User: The target is a GNAT family acetyltransferase from Actinomycetaceae: MAIKIVNEASKVVVDGMNRLLPQLSSSATSMSEEDVARFLEQPSTTLFVYTPDDDPDNILGMLTLVVFEIPTGIRAWVEDVVVAEETRGQGAGRQLVDASVEYAHKIGAKTVDLTSRPTREAANRLYRRTGFEQRETNVYRYNC

The starting nanobody, numbered sequentially like the target: EVQLVESGGGLVQAGGSLRLSCVASGIITDLTPLAWYRQPPGNERDWVATIYLSVTNYADSVKGRFTVSRDNAKNTLYLQMNSLEPEDTATYYCWDMKKDIWGQGTLVTVSS

A model of the two together, with the target as the first chain:
Amino acid sequence: MAIKIVNEASKVVVDGMNRLLPQLSSSATSMSEEDVARFLEQPSTTLFVYTPDDDPDNILGMLTLVVFEIPTGIRAWVEDVVVAEETRGQGAGRQLVDASVEYAHKIGAKTVDLTSRPTREAANRLYRRTGFEQRETNVYRYNC
Amino acid sequence: EVQLVESGGGLVQAGGSLRLSCVASGIITDLTPLAWYRQPPGNERDWVATIYLSVTNYADSVKGRFTVSRDNAKNTLYLQMNSLEPEDTATYYCWDMKKDIWGQGTLVTVSS
Repeated sequence: MAIKIVNEASKVVVDGMNRLLPQLSSSATSMSEEDVARFLEQPSTTLFVYTPDDDPDNILGMLTLVVFEIPTGIRAWVEDVVVAEETRGQGAGRQLVDASVEYAHKIGAKTVDLTSRPTREAANRLYRRTGFEQRETNVYRYNC
Repeated sequence: EVQLVESGGGLVQAGGSLRLSCVASGIITDLTPLAWYRQPPGNERDWVATIYLSVTNYADSVKGRFTVSRDNAKNTLYLQMNSLEPEDTATYYCWDMKKDIWGQGTLVTVSS
């Protein structure tokens, strides 16, 4: 199993992302090759994928890391972490999270943030095991 | 397409200084996260330094002795290495972190 950074919107990548997206949201729509290319070309985003060593075209998990600078420093956010149901329990989520945190650390982000619903018990266990701490703060959402 | 070519390696006595360069064949900007790694003989590649936007970051083992910088007009990443120690002996690589592109490496040997 290997963690890789994705840089091109190949058919393999587009198909792999579209297989995983429904697990993130029941209302997720498929991405076109153009949508994926536009997503991958953003300087602030990095897509990590989890693939078998013997089948690197088989994307079994993904994680998006967003890195940006504000006046108080470089910040990083983990978004859209998903692992295929058939590979759960094999450490894919941990490997994805660990790779993204290491990348953010080397870039000079002082912290890596994420949000997770309290009901996402498996995800929350993963984040604690990989070293995230639950903050005592409020998260507010404005619906547009 | 980006290719990275390191240069400036060589033999230097302990306590000496050396400046490495990494020239990119394509355009680099402040939004290009660039890093130096090194591979000591018989060992794995170790992170040395990263530059991204206005921020530089260093491995503890080189902090205070090494300085990473870049000149975007020349598409070049630099590593200034001062107070070199025999333990700094390694092949040094530059890495475009987002594109996952590595250079070929340049050998630095620090003699006692």

Reply: All structures and binding effects here are computed estimates, untested by experiment.

User: Round one is S54R. The binder's Ser54, in CDR2, hydrogen-bonds to the target's Glu69. Does the substitution sacrifice binding strength?

Reply: No, predicted strength is preserved. Arg54 forms a salt bridge with Glu69 and a hydrogen bond to the target's Pro71 backbone, perhaps just trading one adequate polar contact for others. The starting design remains the baseline.

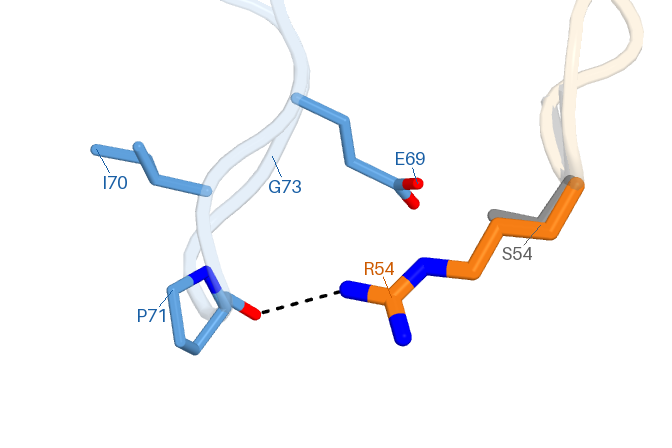
S54R near the target's Glu69 and Pro71, with the old side chain gray, the new one orange and target residues blue. Dashes in these pictures mark polar contacts in a single prediction; only those that persist from model to model count as bonds in the text.

User: Thr29, in CDR1, has no stable contact with the target. Is the T29N variant worth pursuing?

Reply: Not for binding, which is predicted to be unchanged. Asn29 also stays clear of the target, which probably explains it. The baseline stands.

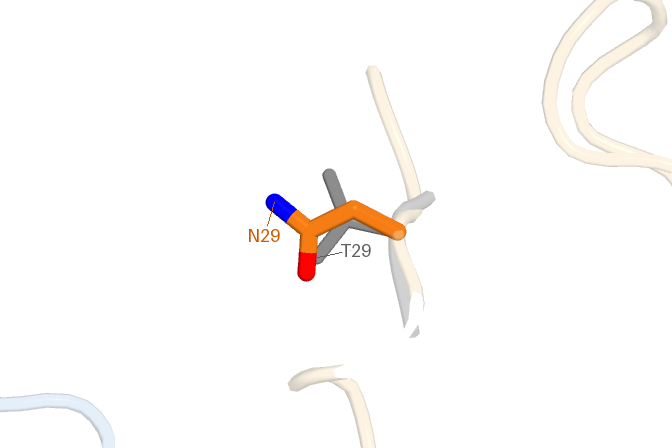
T29N, with no target residue close enough to draw.

User: Next come S54T, N57D and K99M. Ser54 bonds to the target's Glu69, Asn57 in CDR2 bonds to its His105 backbone and rests on Gly108, and the backbone of Lys99 in CDR3 bonds to its Asn7. True or false: these make a weaker binder.

Reply: True, it is predicted to be far weaker, so they are dropped. No reliable bound arrangement emerges. Aspartate cannot donate a hydrogen bond as asparagine does, which may matter, but no single substitution can be blamed.

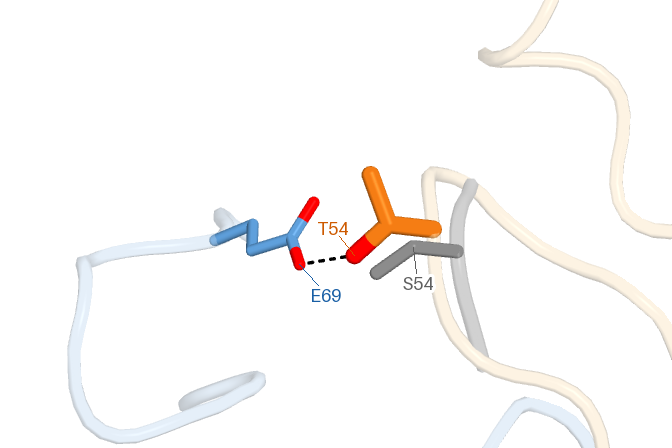
S54T beside the target's Glu69.

User: Tyr52, in CDR2, lies against the target's Val67, Ile74 and Ile107. Thinking about Y52S. Worth it?

Reply: Probably not; binding is predicted to fall sharply, and the complex cannot be modeled with confidence. Serine is likely too small and polar to cover the hydrophobic patch that the ring spans. Tyr52 stays.

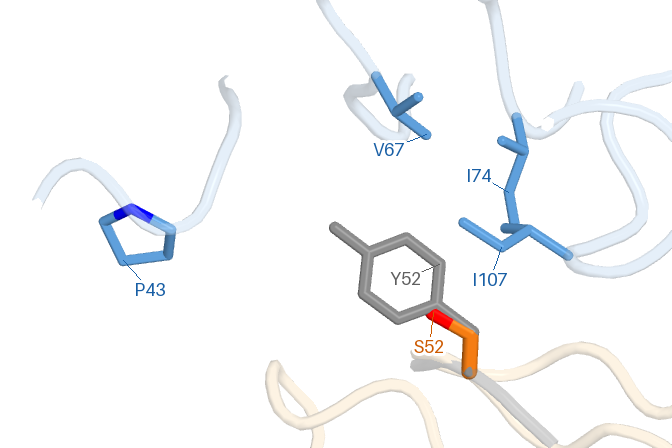
Y52S with the target's Pro43, Val67, Ile74 and Ile107.

User: Now T50D, N57S and K98F. Thr50, in CDR2, bonds to the target's Lys106 backbone and touches Lys106 and Ile107, while Asn57 meets its His105 and Gly108. Lys98, in CDR3, bonds to the target backbone at Leu40, Gln42 and Thr45, and through its own backbone to Asn7. Does this variant bind less well than the baseline?

Reply: Yes, much less well by prediction, and it is discarded. Its placement on the target is uncertain. Phenylalanine lacks lysine's hydrogen-bonding amine, and Asp50 might bury a charge, but these effects cannot be separated.

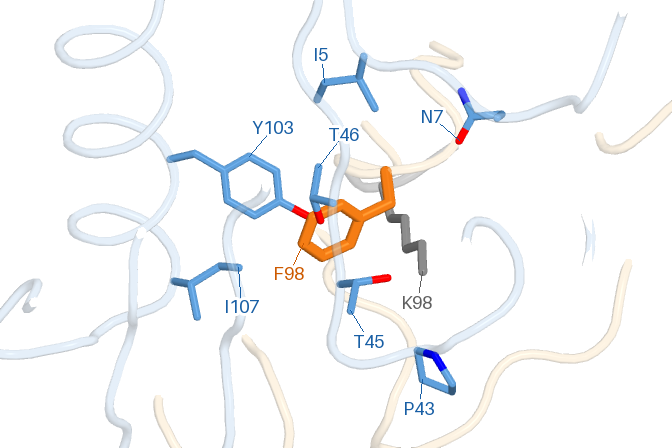
K98F laid onto the earlier design's pose, near the target's Asn7, Pro43 and Thr45.

User: Asp100, in CDR3, only grazes the target's Asn7. Quick sanity check on D100Q: gain, loss, or wash?

Reply: A predicted gain, making this the new baseline. Gln100 settles against the target's Ile5, and a longer, neutral side chain plausibly suits that hydrophobic neighbor better. Val55 also reaches the target's Gly108, although Lys99 loses its bond to Asn7.

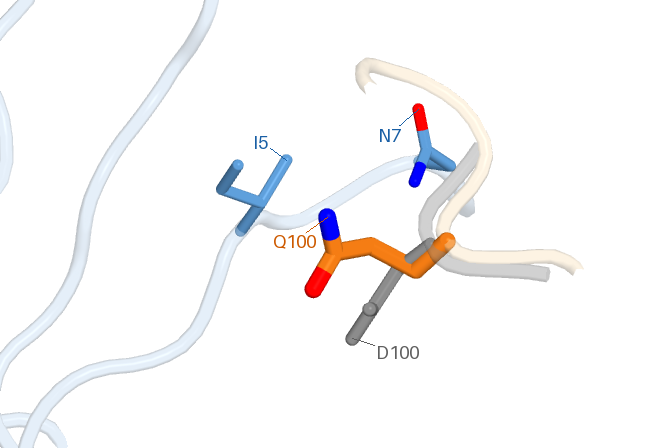
D100Q beside the target's Ile5 and Asn7.

User: Leu31 in CDR1 touches the target's Pro43. In CDR2, Leu53 touches its Glu69, and Val55 its Ile74 and Gly108. Do L31N, L53R and V55T together sacrifice binding strength?

Reply: No, modeled strength holds about level, and the baseline stays. Asn31 still meets Pro43, Arg53 adds a salt bridge to Glu69, and Thr55 keeps Ile74 but loses Gly108. Small gains and losses may cancel.

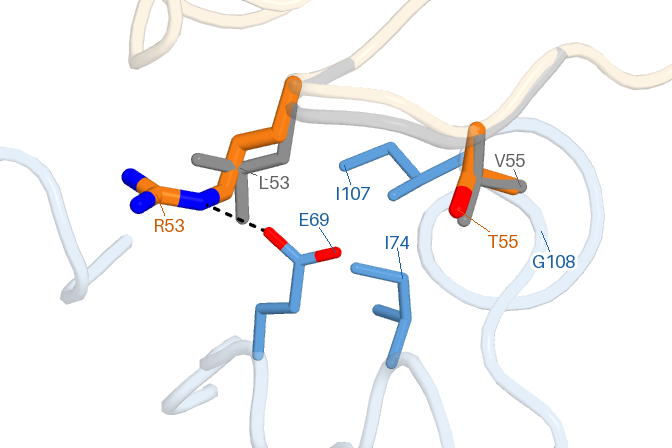
V55T and L53R with the target's Glu69, Ile74, Ile107 and Gly108.

User: Thr29 is away from the target, Leu53 touches its Glu69, and Gln100 its Ile5. Is a variant with T29N, L53R and Q100D worth pursuing?

Reply: No, it is predicted to bind worse and is set aside. Asn29 touches nothing and Arg53 makes its salt bridge, but Asp100 merely brushes the target's Ile5 and Asn7. The reversal at 100 is the likeliest cause, since the opposite substitution helped on its own.

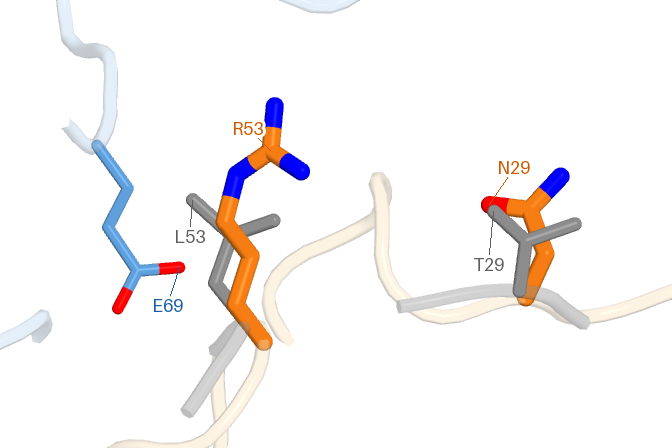
L53R and T29N, with the target's Glu69.

User: Leu31 rests on the target's Pro43, while Leu53 and Ser54 both contact its Glu69. True or false: L31N, L53R and S54R make a weaker binder.

Reply: False; predicted binding barely shifts, so the baseline is retained. Asn31 keeps Pro43. Arg53 lies against Glu69 and Arg54 hardly reaches it, with neither forming a salt bridge. Adjacent arginines may get in each other's way.

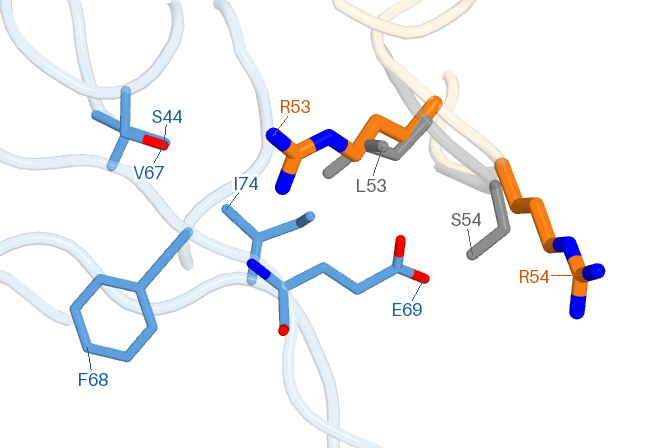
L53R and S54R near the target's Val67, Glu69 and Ile74.

User: Thr50 bonds to the target's Lys106 backbone and sits against Lys106 and Ile107. Thinking about T50R alone. Worth it?

Reply: Probably not; a large drop in binding is predicted, with no dependable model of the complex. The site looks too snug for arginine, whose charge would also face the target's Lys106. Thr50 stays.

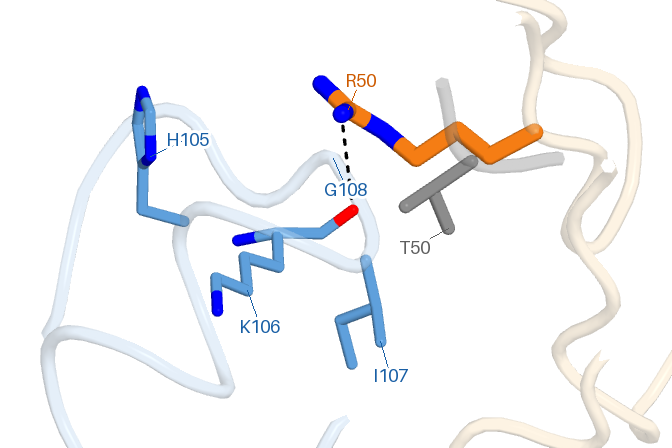
T50R beside the target's His105, Lys106, Ile107 and Gly108.

User: Next are L31F, Y52L and K98V. Leu31 touches the target's Pro43, Tyr52 covers its hydrophobic patch, and Lys98 bonds to its Asn7 and the backbone of Gln42 and Thr45. Does this bind less well than the baseline?

Reply: Yes, far less well in the predictions, so none is kept. Phe31 still touches Pro43, but Leu52 reaches only the target's Ile74 and Ile107, missing Val67. Val98 retains just its backbone bond to Asn7. Reduced coverage and lost hydrogen bonds could both contribute.

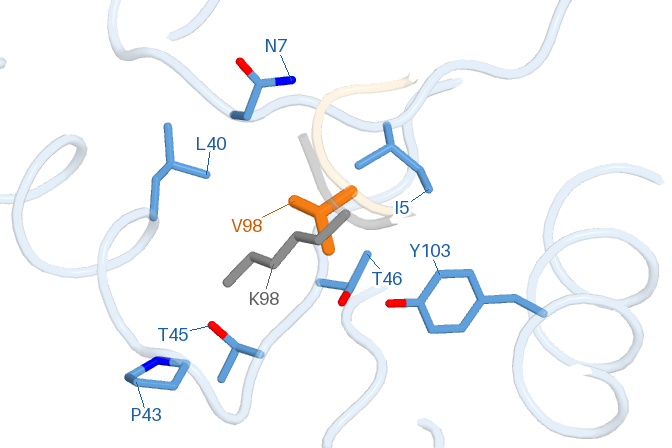
K98V near the target's Asn7, Leu40, Pro43 and Thr45.

User: Pro33, in CDR1, leans on the target's Ile107, Tyr52 on its Val67, Ile74 and Ile107, and Asn57 meets its His105 and Gly108. Quick check on P33N, Y52T and N57D: gain, loss, or wash?

Reply: A large predicted loss, with no trustworthy binding geometry, so the baseline holds. Shrinking Tyr52 could be enough, judging by Y52S, though the other two may add to it.

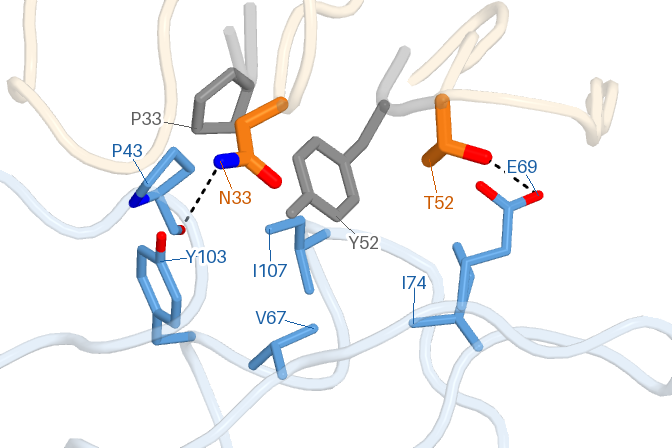
Y52T and P33N near the target's Val67, Ile74 and Ile107.

User: Leu31 touches the target's Pro43 and Leu53 its Glu69, while Thr32, in CDR1, makes no lasting contact. Do L31N, T32N and L53R sacrifice binding strength?

Reply: No, predicted strength improves, and all three enter the baseline. Asn31 keeps Pro43, Arg53 forms the Glu69 salt bridge, and Asn32 stays off the target. L31N and L53R gave no gain alongside V55T or S54R, so the contacts don't fully explain this, and the credit belongs to the combination.

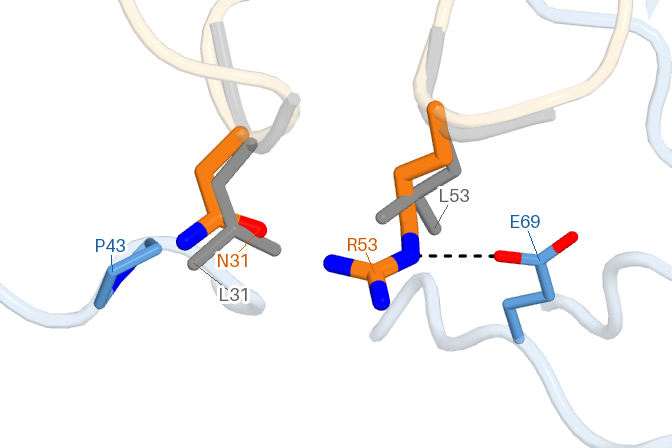
L53R and L31N with the target's Pro43 and Glu69.

User: Asn31 now touches the target's Pro43, Arg53 pairs with its Glu69, and Gln100 rests on its Ile5. Is a variant with N31F, R53Y and Q100Y worth pursuing?

Reply: No, it is expected to bind much worse and is not carried forward. Each ring keeps the same target neighbor, but the salt bridge disappears. That loss and the added bulk may contribute, though the contacts hardly account for so large a drop.

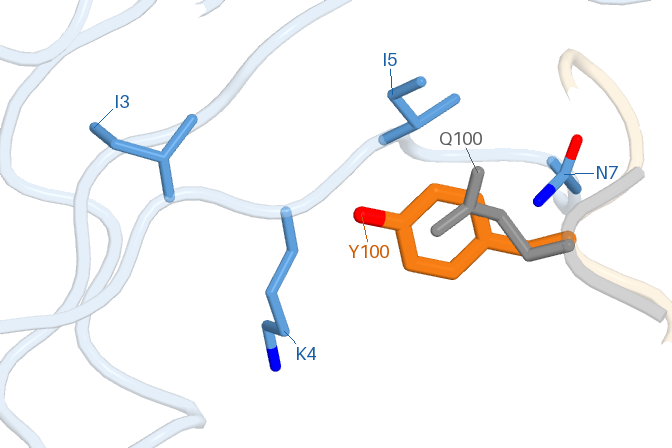
Q100Y near the target's Ile3, Lys4, Ile5 and Asn7.

User: Asn57 bonds to the target's His105 backbone and rests on Gly108. True or false: N57Y makes a weaker binder.

Reply: True, it is predicted to be weaker, so Asn57 stays. Tyr57 bonds to the His105 side chain instead and lies against His105, Lys106 and Gly108. Elsewhere, the bond from framework Tyr37 to the target's Lys106 and the Arg53 salt bridge both vanish, suggesting that the ring nudges the binder out of position.

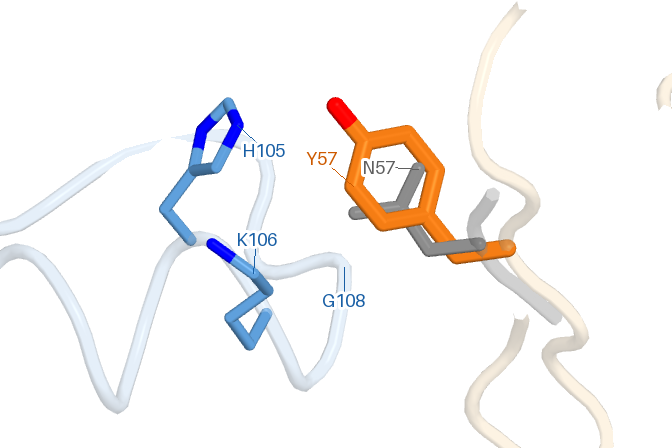
N57Y with the target's His105, Lys106 and Gly108.

User: Pro33 touches the target's Ile107, Thr50 bonds to its Lys106 backbone, and Asn57 to its His105 backbone. Thinking about P33S, T50V and N57H. Worth it?

Reply: Probably not; binding is predicted to fall steeply, and the baseline stands. Ser33 keeps Ile107, and His57 bonds to the backbone of His105 and Lys106. Val50 still touches Lys106 but has no hydroxyl to bond with. Tyr37 loses Lys106, and Met97 in CDR3 loses Ile107. The missing hydroxyl is one suspect among three changes.

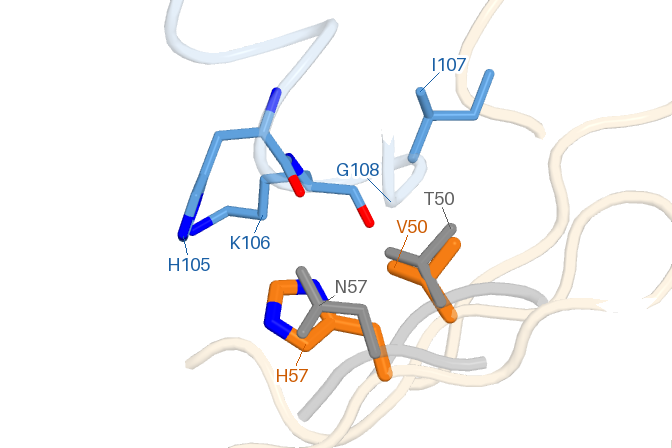
N57H and T50V with the target's His105, Lys106, Ile107 and Gly108.

User: Which design is best overall?

Reply: The one carrying L31N, T32N, L53R and D100Q, predicted to bind far better than the start: EVQLVESGGGLVQAGGSLRLSCVASGIITDNNPLAWYRQPPGNERDWVATIYRSVTNYADSVKGRFTVSRDNAKNTLYLQMNSLEPEDTATYYCWDMKKQIWGQGTLVTVSS

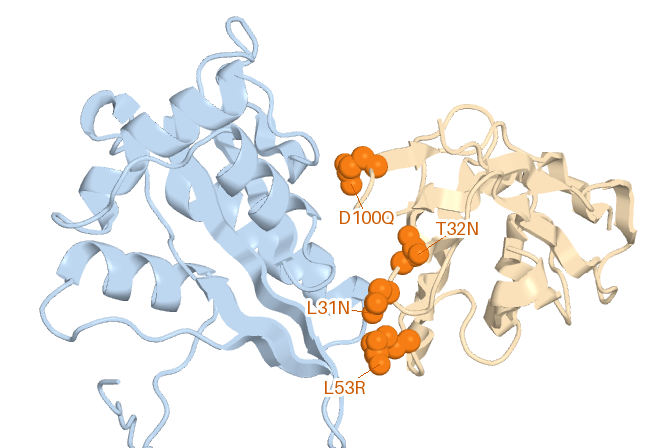
The final complex, with the target pale blue, the binder pale orange and changed side chains as orange spheres.

User: What does this target want from a binder?

Reply: The predictions favor a large aromatic at binder position 52, covering the target's Val67, Ile74 and Ile107, flanked by nonpolar Pro33, Val55 and Met97. They favor compact hydrogen-bonding residues, Thr50 and Asn57, against the backbone of the target's Lys106 and His105, with framework Tyr37 and Trp47 also meeting Lys106.

In CDR3, they favor neutral Gln100 over aspartate beside the target's Ile5. Lys98 appears useful for reaching the target backbone at Gln42 and Thr45, though it is never changed alone. Near the target's Glu69, the best design has Arg53 and Ser54, but extra positive charge is no sure gain. Positions 29 and 54 seem tolerant.

The predictions argue against shrinking Tyr52, putting bulky side chains at 50 or 57, and adding aromatics at 31, 53 and 100 together.